User: The target is an ArsR family transcriptional regulator from Halobacteria.

Target sequence: MDEAKRGVEAWKEHTTAFDRVRSIAEAVDRPRTAKYIAAEAAVSQTTAHEHLKRLAEMDVIRAVDGEDATRYEPDPLYARFRALRRLITDHDHEELLELKSDLQEQIEEFQEQYEVGSPETLREQAAETETAEETREYRKDASDWELALYHLSIANDAINNYREYADLDNRLHA

Starting minibinder: MELSKEEYLRELFAYFLLRMERQGRIKDMSRSEIKERFYSLFKPFFERLGISREEVEEFVRRR

Modelled complex:
Amino acid sequence: MDEAKRGVEAWKEHTTAFDRVRSIAEAVDRPRTAKYIAAEAAVSQTTAHEHLKRLAEMDVIRAVDGEDATRYEPDPLYARFRALRRLITDHDHEELLELKSDLQEQIEEFQEQYEVGSPETLREQAAETETAEETREYRKDASDWELALYHLSIANDAINNYREYADLDNRLHA
Amino acid sequence: MELSKEEYLRELFAYFLLRMERQGRIKDMSRSEIKERFYSLFKPFFERLGISREEVEEFVRRR
Repeated sequence: MDEAKRGVEAWKEHTTAFDRVRSIAEAVDRPRTAKYIAAEAAVSQTTAHEHLKRLAEMDVIRAVDGEDATRYEPDPLYARFRALRRLITDHDHEELLELKSDLQEQIEEFQEQYEVGSPETLREQAAETETAEETREYRKDASDWELALYHLSIANDAINNYREYADLDNRLHA
Repeated sequence: MELSKEEYLRELFAYFLLRMERQGRIKDMSRSEIKERFYSLFKPFFERLGISREEVEEFVRRR
């Protein structure tokens, strides 16, 4: 069988239905139905529905009204808290300051390269480029710039509140 | 039959790319975005198999 078929079978063998439903629901790029998520997670619609309701109740994902059916998407607050936890788990204070500096440098490089102040403006410029290759480059860089801004916001939160978050992480020692 | 970490990564990445292609996303994804999404999507799998984030990211970098 081809590699991709073996890949999905390995994924199913080494994960639970819940793992796969959660992973797909947190990875969608726009609100999706339980049917869509079930197909992508390789589970029944009944199983997907059951897990998605639980995940939404826990605020891991968000249920939104769609045209014909409930749709699900990542909860942006939960996603931010998960990213924050990773930063404080993986970095000490000095390492967070280095990360902030690296992100600021990356953002400045975009601003200098394109001579614009925001990724939104860069996306507007992408619509006016001469070639498909140039349009794709602008859009990819705009996406990386948006991601850098998002991570910078979280790094600043971690830096500004470092003692408080570190104390929460170590509370059981007390 | 168990596979090596490299074989699991190769197979799973092939599935990931097929998925992204079907969604029409692959043309617009930067290498950084591919790396982050591949890891995030299959994190439970990697944790179960003892494949570290660094190993996953290095695998993607080589591709």

Reply: Nothing here is measured in a lab; every structure and outcome is a computer prediction.

User: Binder A14 rests on target E3 and A4, Y15 covers target A4, G7, V8 and W11, and K43 sits near target R82. What do A14W, Y15I and K43E do?

Reply: The candidate is predicted to bind far worse, with no reliable pose. Tryptophan may crowd a space that suits alanine, though no swap is isolated.

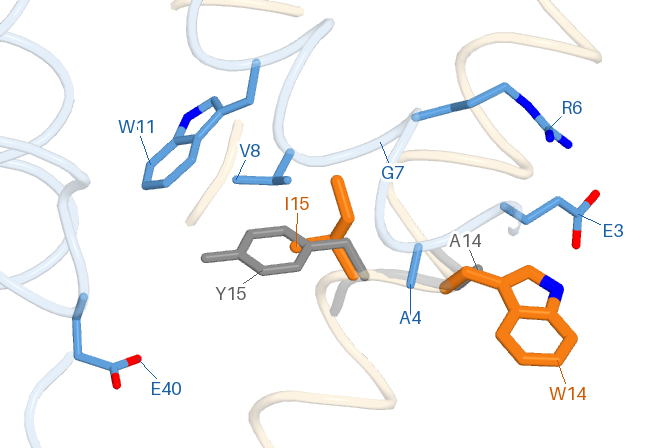
A14W and Y15I overlaid on the earlier pose near target E3, A4 and W11, with old side chains gray, new ones orange and target residues blue. Each close-up shows one of several predicted models, with close polar atoms joined by dashes; a bond that most other predictions lack is treated as absent in the text.

User: What about L12R and S30T? L12 touches target W11, while S30 lies against target K140 and hydrogen-bonds to D144.

Reply: These are predicted to be very damaging, and the binder's placement becomes uncertain. A charge may suit the nonpolar contact poorly, or threonine's branch may disturb the loop.

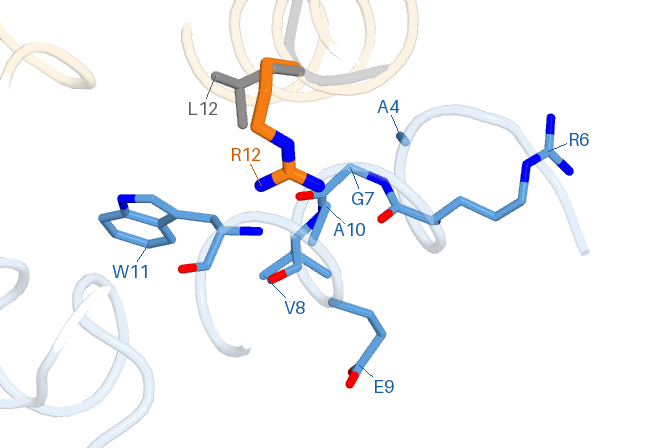
L12R overlaid on the earlier pose near target G7 and W11.

User: E11 forms a salt bridge with target R6, R48 grazes target H14, and L49 packs against it. How do E11Q, R48L and L49V fare?

Reply: Predicted binding is much worse. All three keep their neighbors, but the bridge goes and binder F45 loses target T15. The second helix may sit less well.

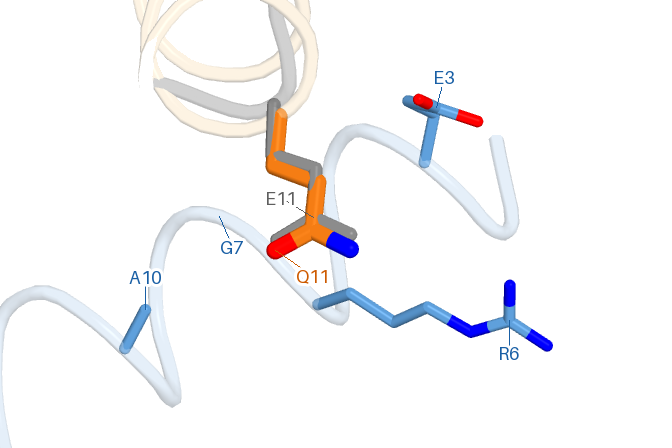
E11Q beside target E3 and R6.

User: And E11K, R25H and P44D? Besides E11's bridge, R25 brushes target D29 and P44 rests on target D19.

Reply: They are predicted to be harmless. K11 pairs with target E3, H25 hydrogen-bonds to D29, and D44 pairs with target R22. Like charges also meet, at target R6 and D19, perhaps canceling the gains. The start remains the working design.

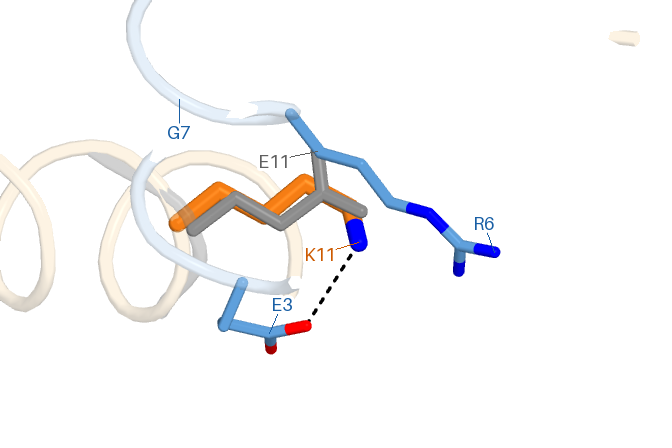
E11K beside target E3 and R6.

User: What if E11Q, at the R6 bridge, joins K43E, where lysine faces target R82?

Reply: This candidate is predicted to bind better and becomes the working design. Q11 still touches R6, while E43 bridges target R82 and R86, plausibly turning repulsion into attraction. Both swaps appeared in losing candidates, which suggests their companions caused those losses.

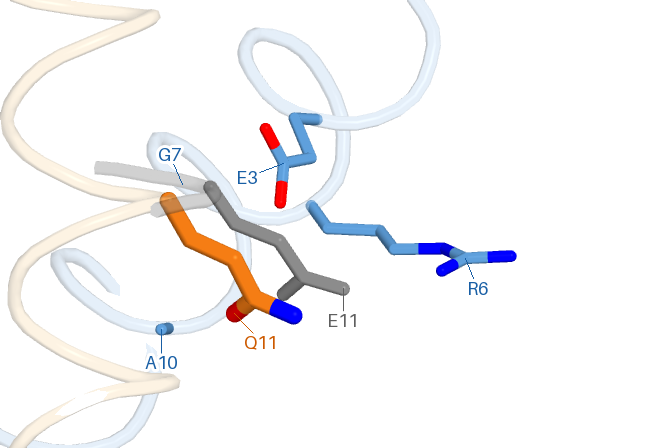
E11Q near target R6 and G7.

User: R10 now pairs with target E3, Q11 touches R6, and S30 bonds to target D144. What comes of R10K, Q11E and S30W?

Reply: The prediction is much worse binding. K10 has no lasting contact, E11 touches R6 without restoring the bridge, and W30 lies against target L103. Losing the links to E3 and D144 may be the cost.

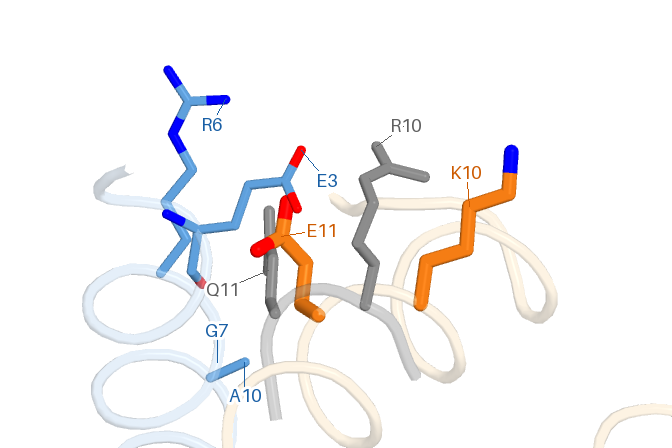
Q11E and R10K near target E3 and R6.

User: S32 skims target D144 and L147, and L41 touches target S23, bonding to it through its backbone. How about S32E and L41F?

Reply: Both together are predicted to be tolerated, and neither is kept. E32 stays peripheral. F41 preserves the bond and reaches target W11, I24 and A27, so there seems to be room for a ring, without evident benefit.

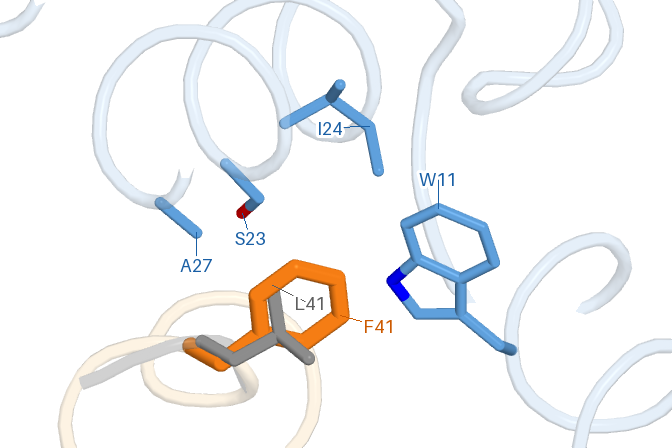
L41F among target W11, S23, I24 and A27.

User: What of R19N, D28Y and E43Y? R19 bridges target E40, D28 grazes target R136 and K140, and E43 bridges R82 and R86.

Reply: The set is predicted to be harmful. N19 hydrogen-bonds to E40 and Y28 leans on R136, but Y43 finds no stable partner. Giving up the charge pairs probably outweighs the new contacts.

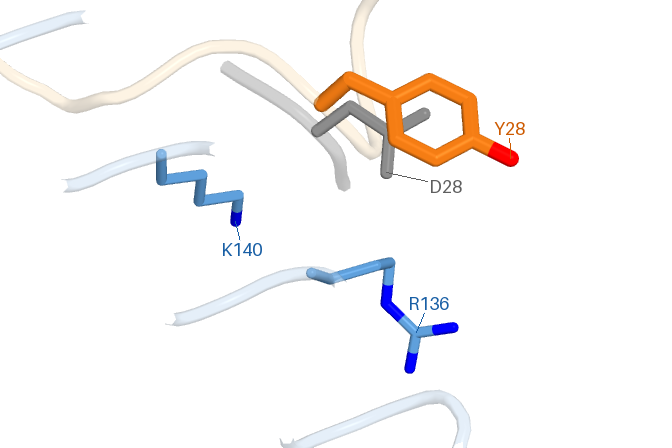
D28Y near target R136 and K140.

User: Y15 spans target A4 to W11, and M29 hardly reaches target K140. What happens with Y15V and M29E?

Reply: Predicted binding is about unchanged, so the working design stands. V15 keeps A4, G7 and V8 but loses W11, and E29 stays marginal. Position 15 apparently needs no aromatic ring.

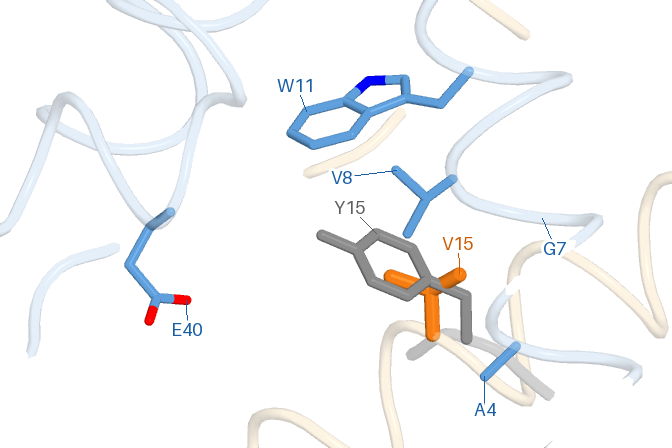
Y15V near target A4, G7, V8 and W11.

User: And M29N, F45Q and L49I? M29 brushes K140, F45 nestles among target A10, W11, H14 and T15, and L49 touches H14.

Reply: These are predicted to be severely damaging. N29 and I49 keep similar contacts, while Q45 retains only H14. A flexible, polar side chain likely cannot fill the ring's place.

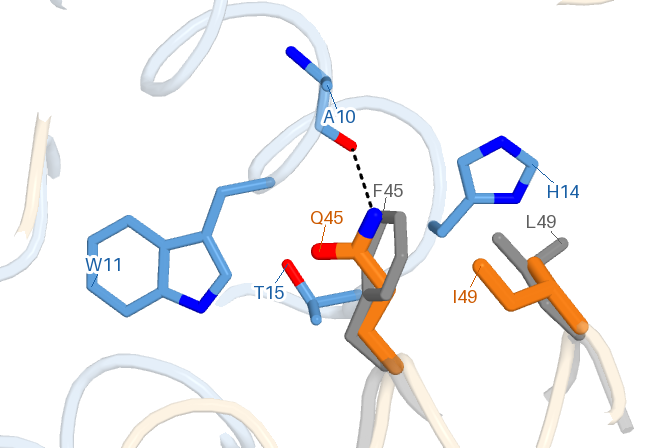
F45Q and L49I beside target A10, W11, H14 and T15.

User: E33 skims target S143 and D144, and R48 now bridges target D19. What do E33F and R48F give?

Reply: Binding is predicted to be far worse. F33 makes little contact, F48 settles on target H14, and binder E43 loses target R86. Two lost salt bridges could explain it.

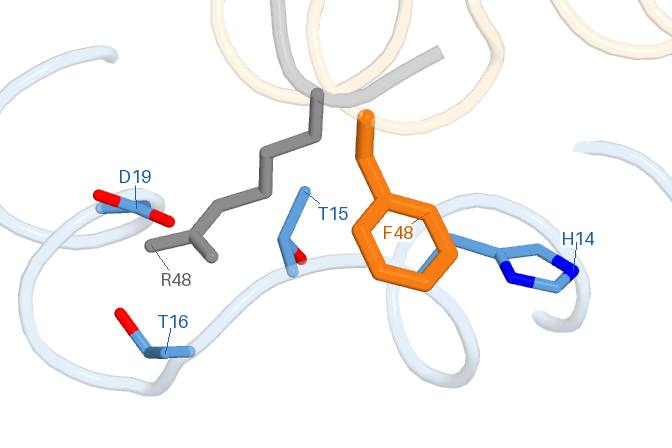
R48F near target H14 and D19.

User: What about S30E and F42Q, where S30 bonds to target D144 and F42 lies on target W11?

Reply: They are predicted to be very harmful, leaving no dependable pose. Glutamate could repel D144, and glutamine removes an aromatic contact; either might be responsible.

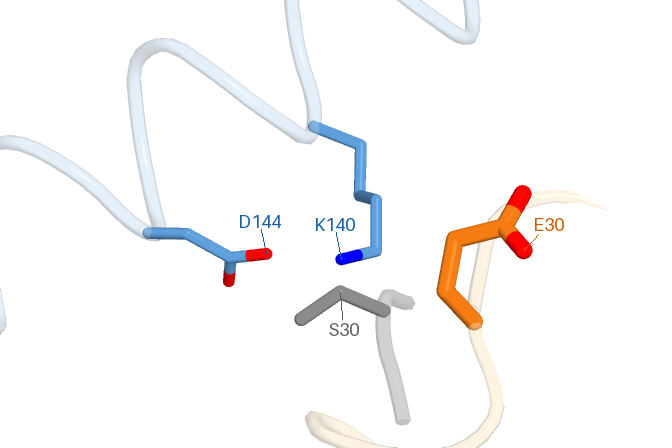
S30E overlaid on the earlier pose near target K140 and D144.

User: A14 touches target E3 and A4, while the backbones of K27 and L41 bond to target K140 and S23. How do A14V, K27R and L41I fare?

Reply: They are predicted to be tolerated, but are not carried forward. V14 keeps its neighbors, R27 approaches the like-charged target R136, and I41 touches target I24 and A27. Both backbone bonds survive, which may explain why little changes.

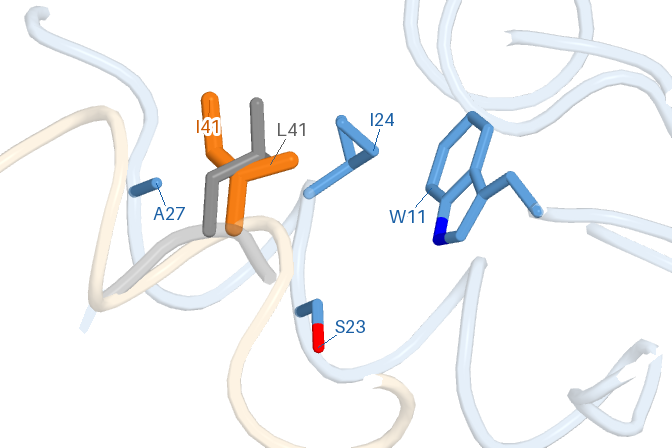
L41I among target W11, S23, I24 and A27.

User: And S30A with E33L? Serine bonds to target D144, which E33 only grazes.

Reply: This pair is predicted to bind worse. A30 touches target K140 but has no hydroxyl for D144, and L33 stays at the fringe. The missing hydrogen bond is the likelier cause.

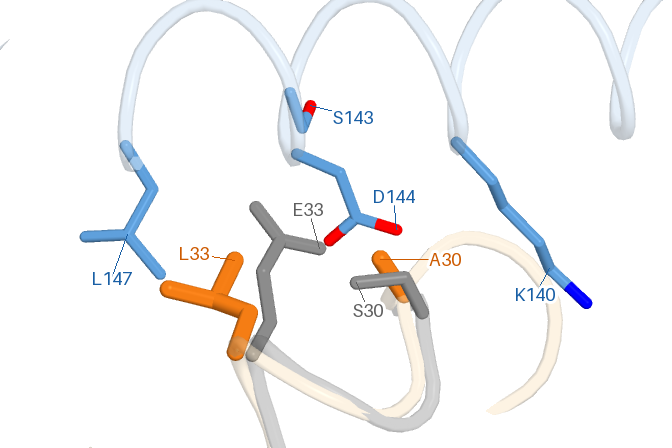
E33L and S30A near target K140, D144 and L147.

User: R10 pairs with target E3, and Q11 rests on target R6. What follows from R10D and Q11L?

Reply: The swaps are predicted to be highly damaging, and no trustworthy pose emerges. Aspartate may repel E3, and leucine may suit these charged surroundings poorly.

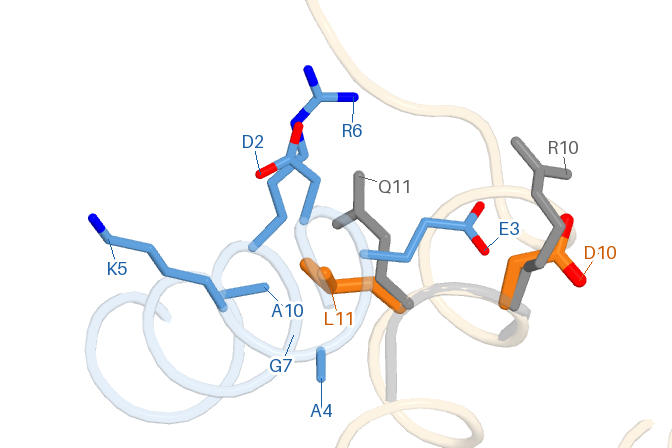
Q11L and R10D overlaid on the earlier pose near target E3 and R6.

User: What about Y15L, R19I and K27E? Y15 covers target A4, G7, V8 and W11, R19 bridges E40, and K27's backbone bonds to K140.

Reply: Together they are predicted to be advantageous, giving a new working design. L15 packs against V8 and W11, I19 meets target I24 and E40, and E27 lies loosely near target R136 and K140. Binder R22 takes over the E40 bridge, and binder Q23 reaches target V28 and D29. Better nonpolar packing may contribute, but no swap can be credited alone.

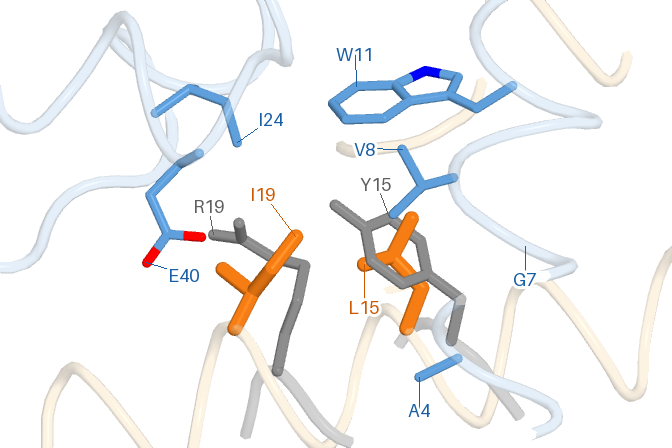
Y15L and R19I near target V8, W11, I24 and E40.

User: R10 and L18 now just brush target E3 and A4, respectively, and R48 bridges target D19. What do R10K, L18E and R48K do?

Reply: They are predicted to be harmless and are not kept. K10 stays marginal, E18 touches A4, and K48 loses the bridge, grazing target H14. That bridge therefore seems dispensable here, so its loss alone may not explain the R48F candidate.

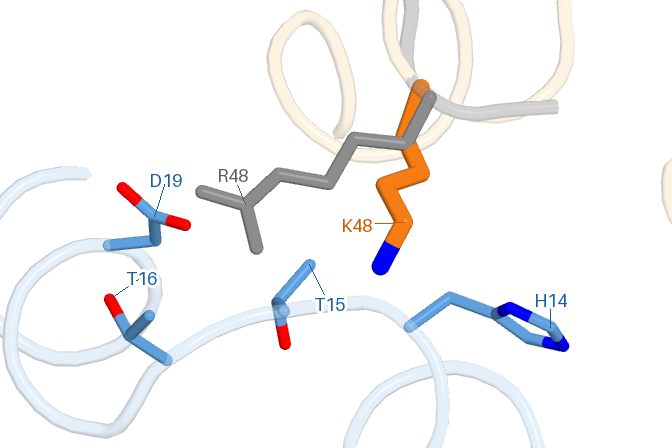
R48K near target H14 and D19.

User: And S32N, E33L and R48K? S32 and E33 skim target D144, while R48 pairs with D19.

Reply: Predicted binding stays about level. N32 hydrogen-bonds to D144, L33 remains peripheral, and K48 again drops the bridge. With E33L tolerated here, S30A looks more responsible for the earlier loss.

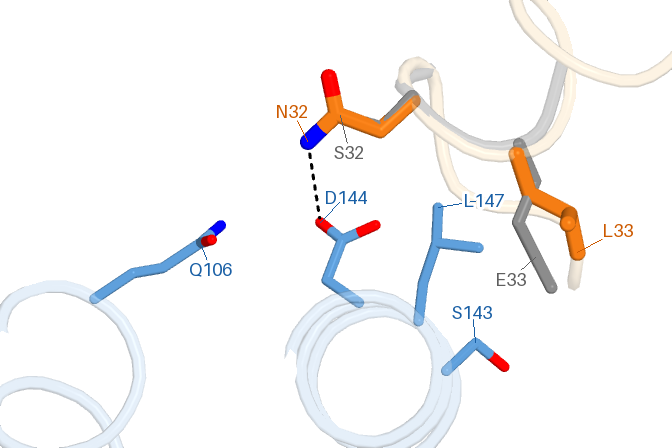
S32N and E33L near target S143, D144 and L147.

User: Which design comes out best?

Reply: The working design, carrying E11Q, Y15L, R19I, K27E and K43E, is predicted to bind far better than the start, with a confidently modelled interface.

Final sequence: MELSKEEYLRQLFALFLLIMERQGRIEDMSRSEIKERFYSLFEPFFERLGISREEVEEFVRRR

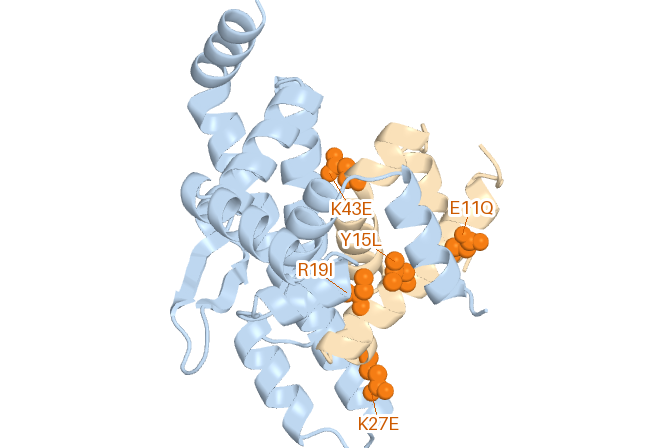
The final complex, with the target pale blue, the binder pale orange and changed side chains as orange spheres.

User: What does this target want from a binder?

Reply: The predictions favor nonpolar cover around target W11 and H14, supplied by binder L15, F42, F45 and L49, with I19 against target I24 and a small residue at binder position 14. Around that core, they favor binder E43 facing target R82 and R86, binder R22 paired with target E40, and binder S30 bonding to target D144. Binder position 41 accepts several nonpolar shapes, while 48 does best with arginine or lysine.

They argue against glutamine at binder positions 42 or 45, arginine at 12, tryptophan at 14 and aspartate at 10, and every candidate replacing S30 is predicted to bind worse. Each of these swaps comes with others, so the individual warnings are inferences.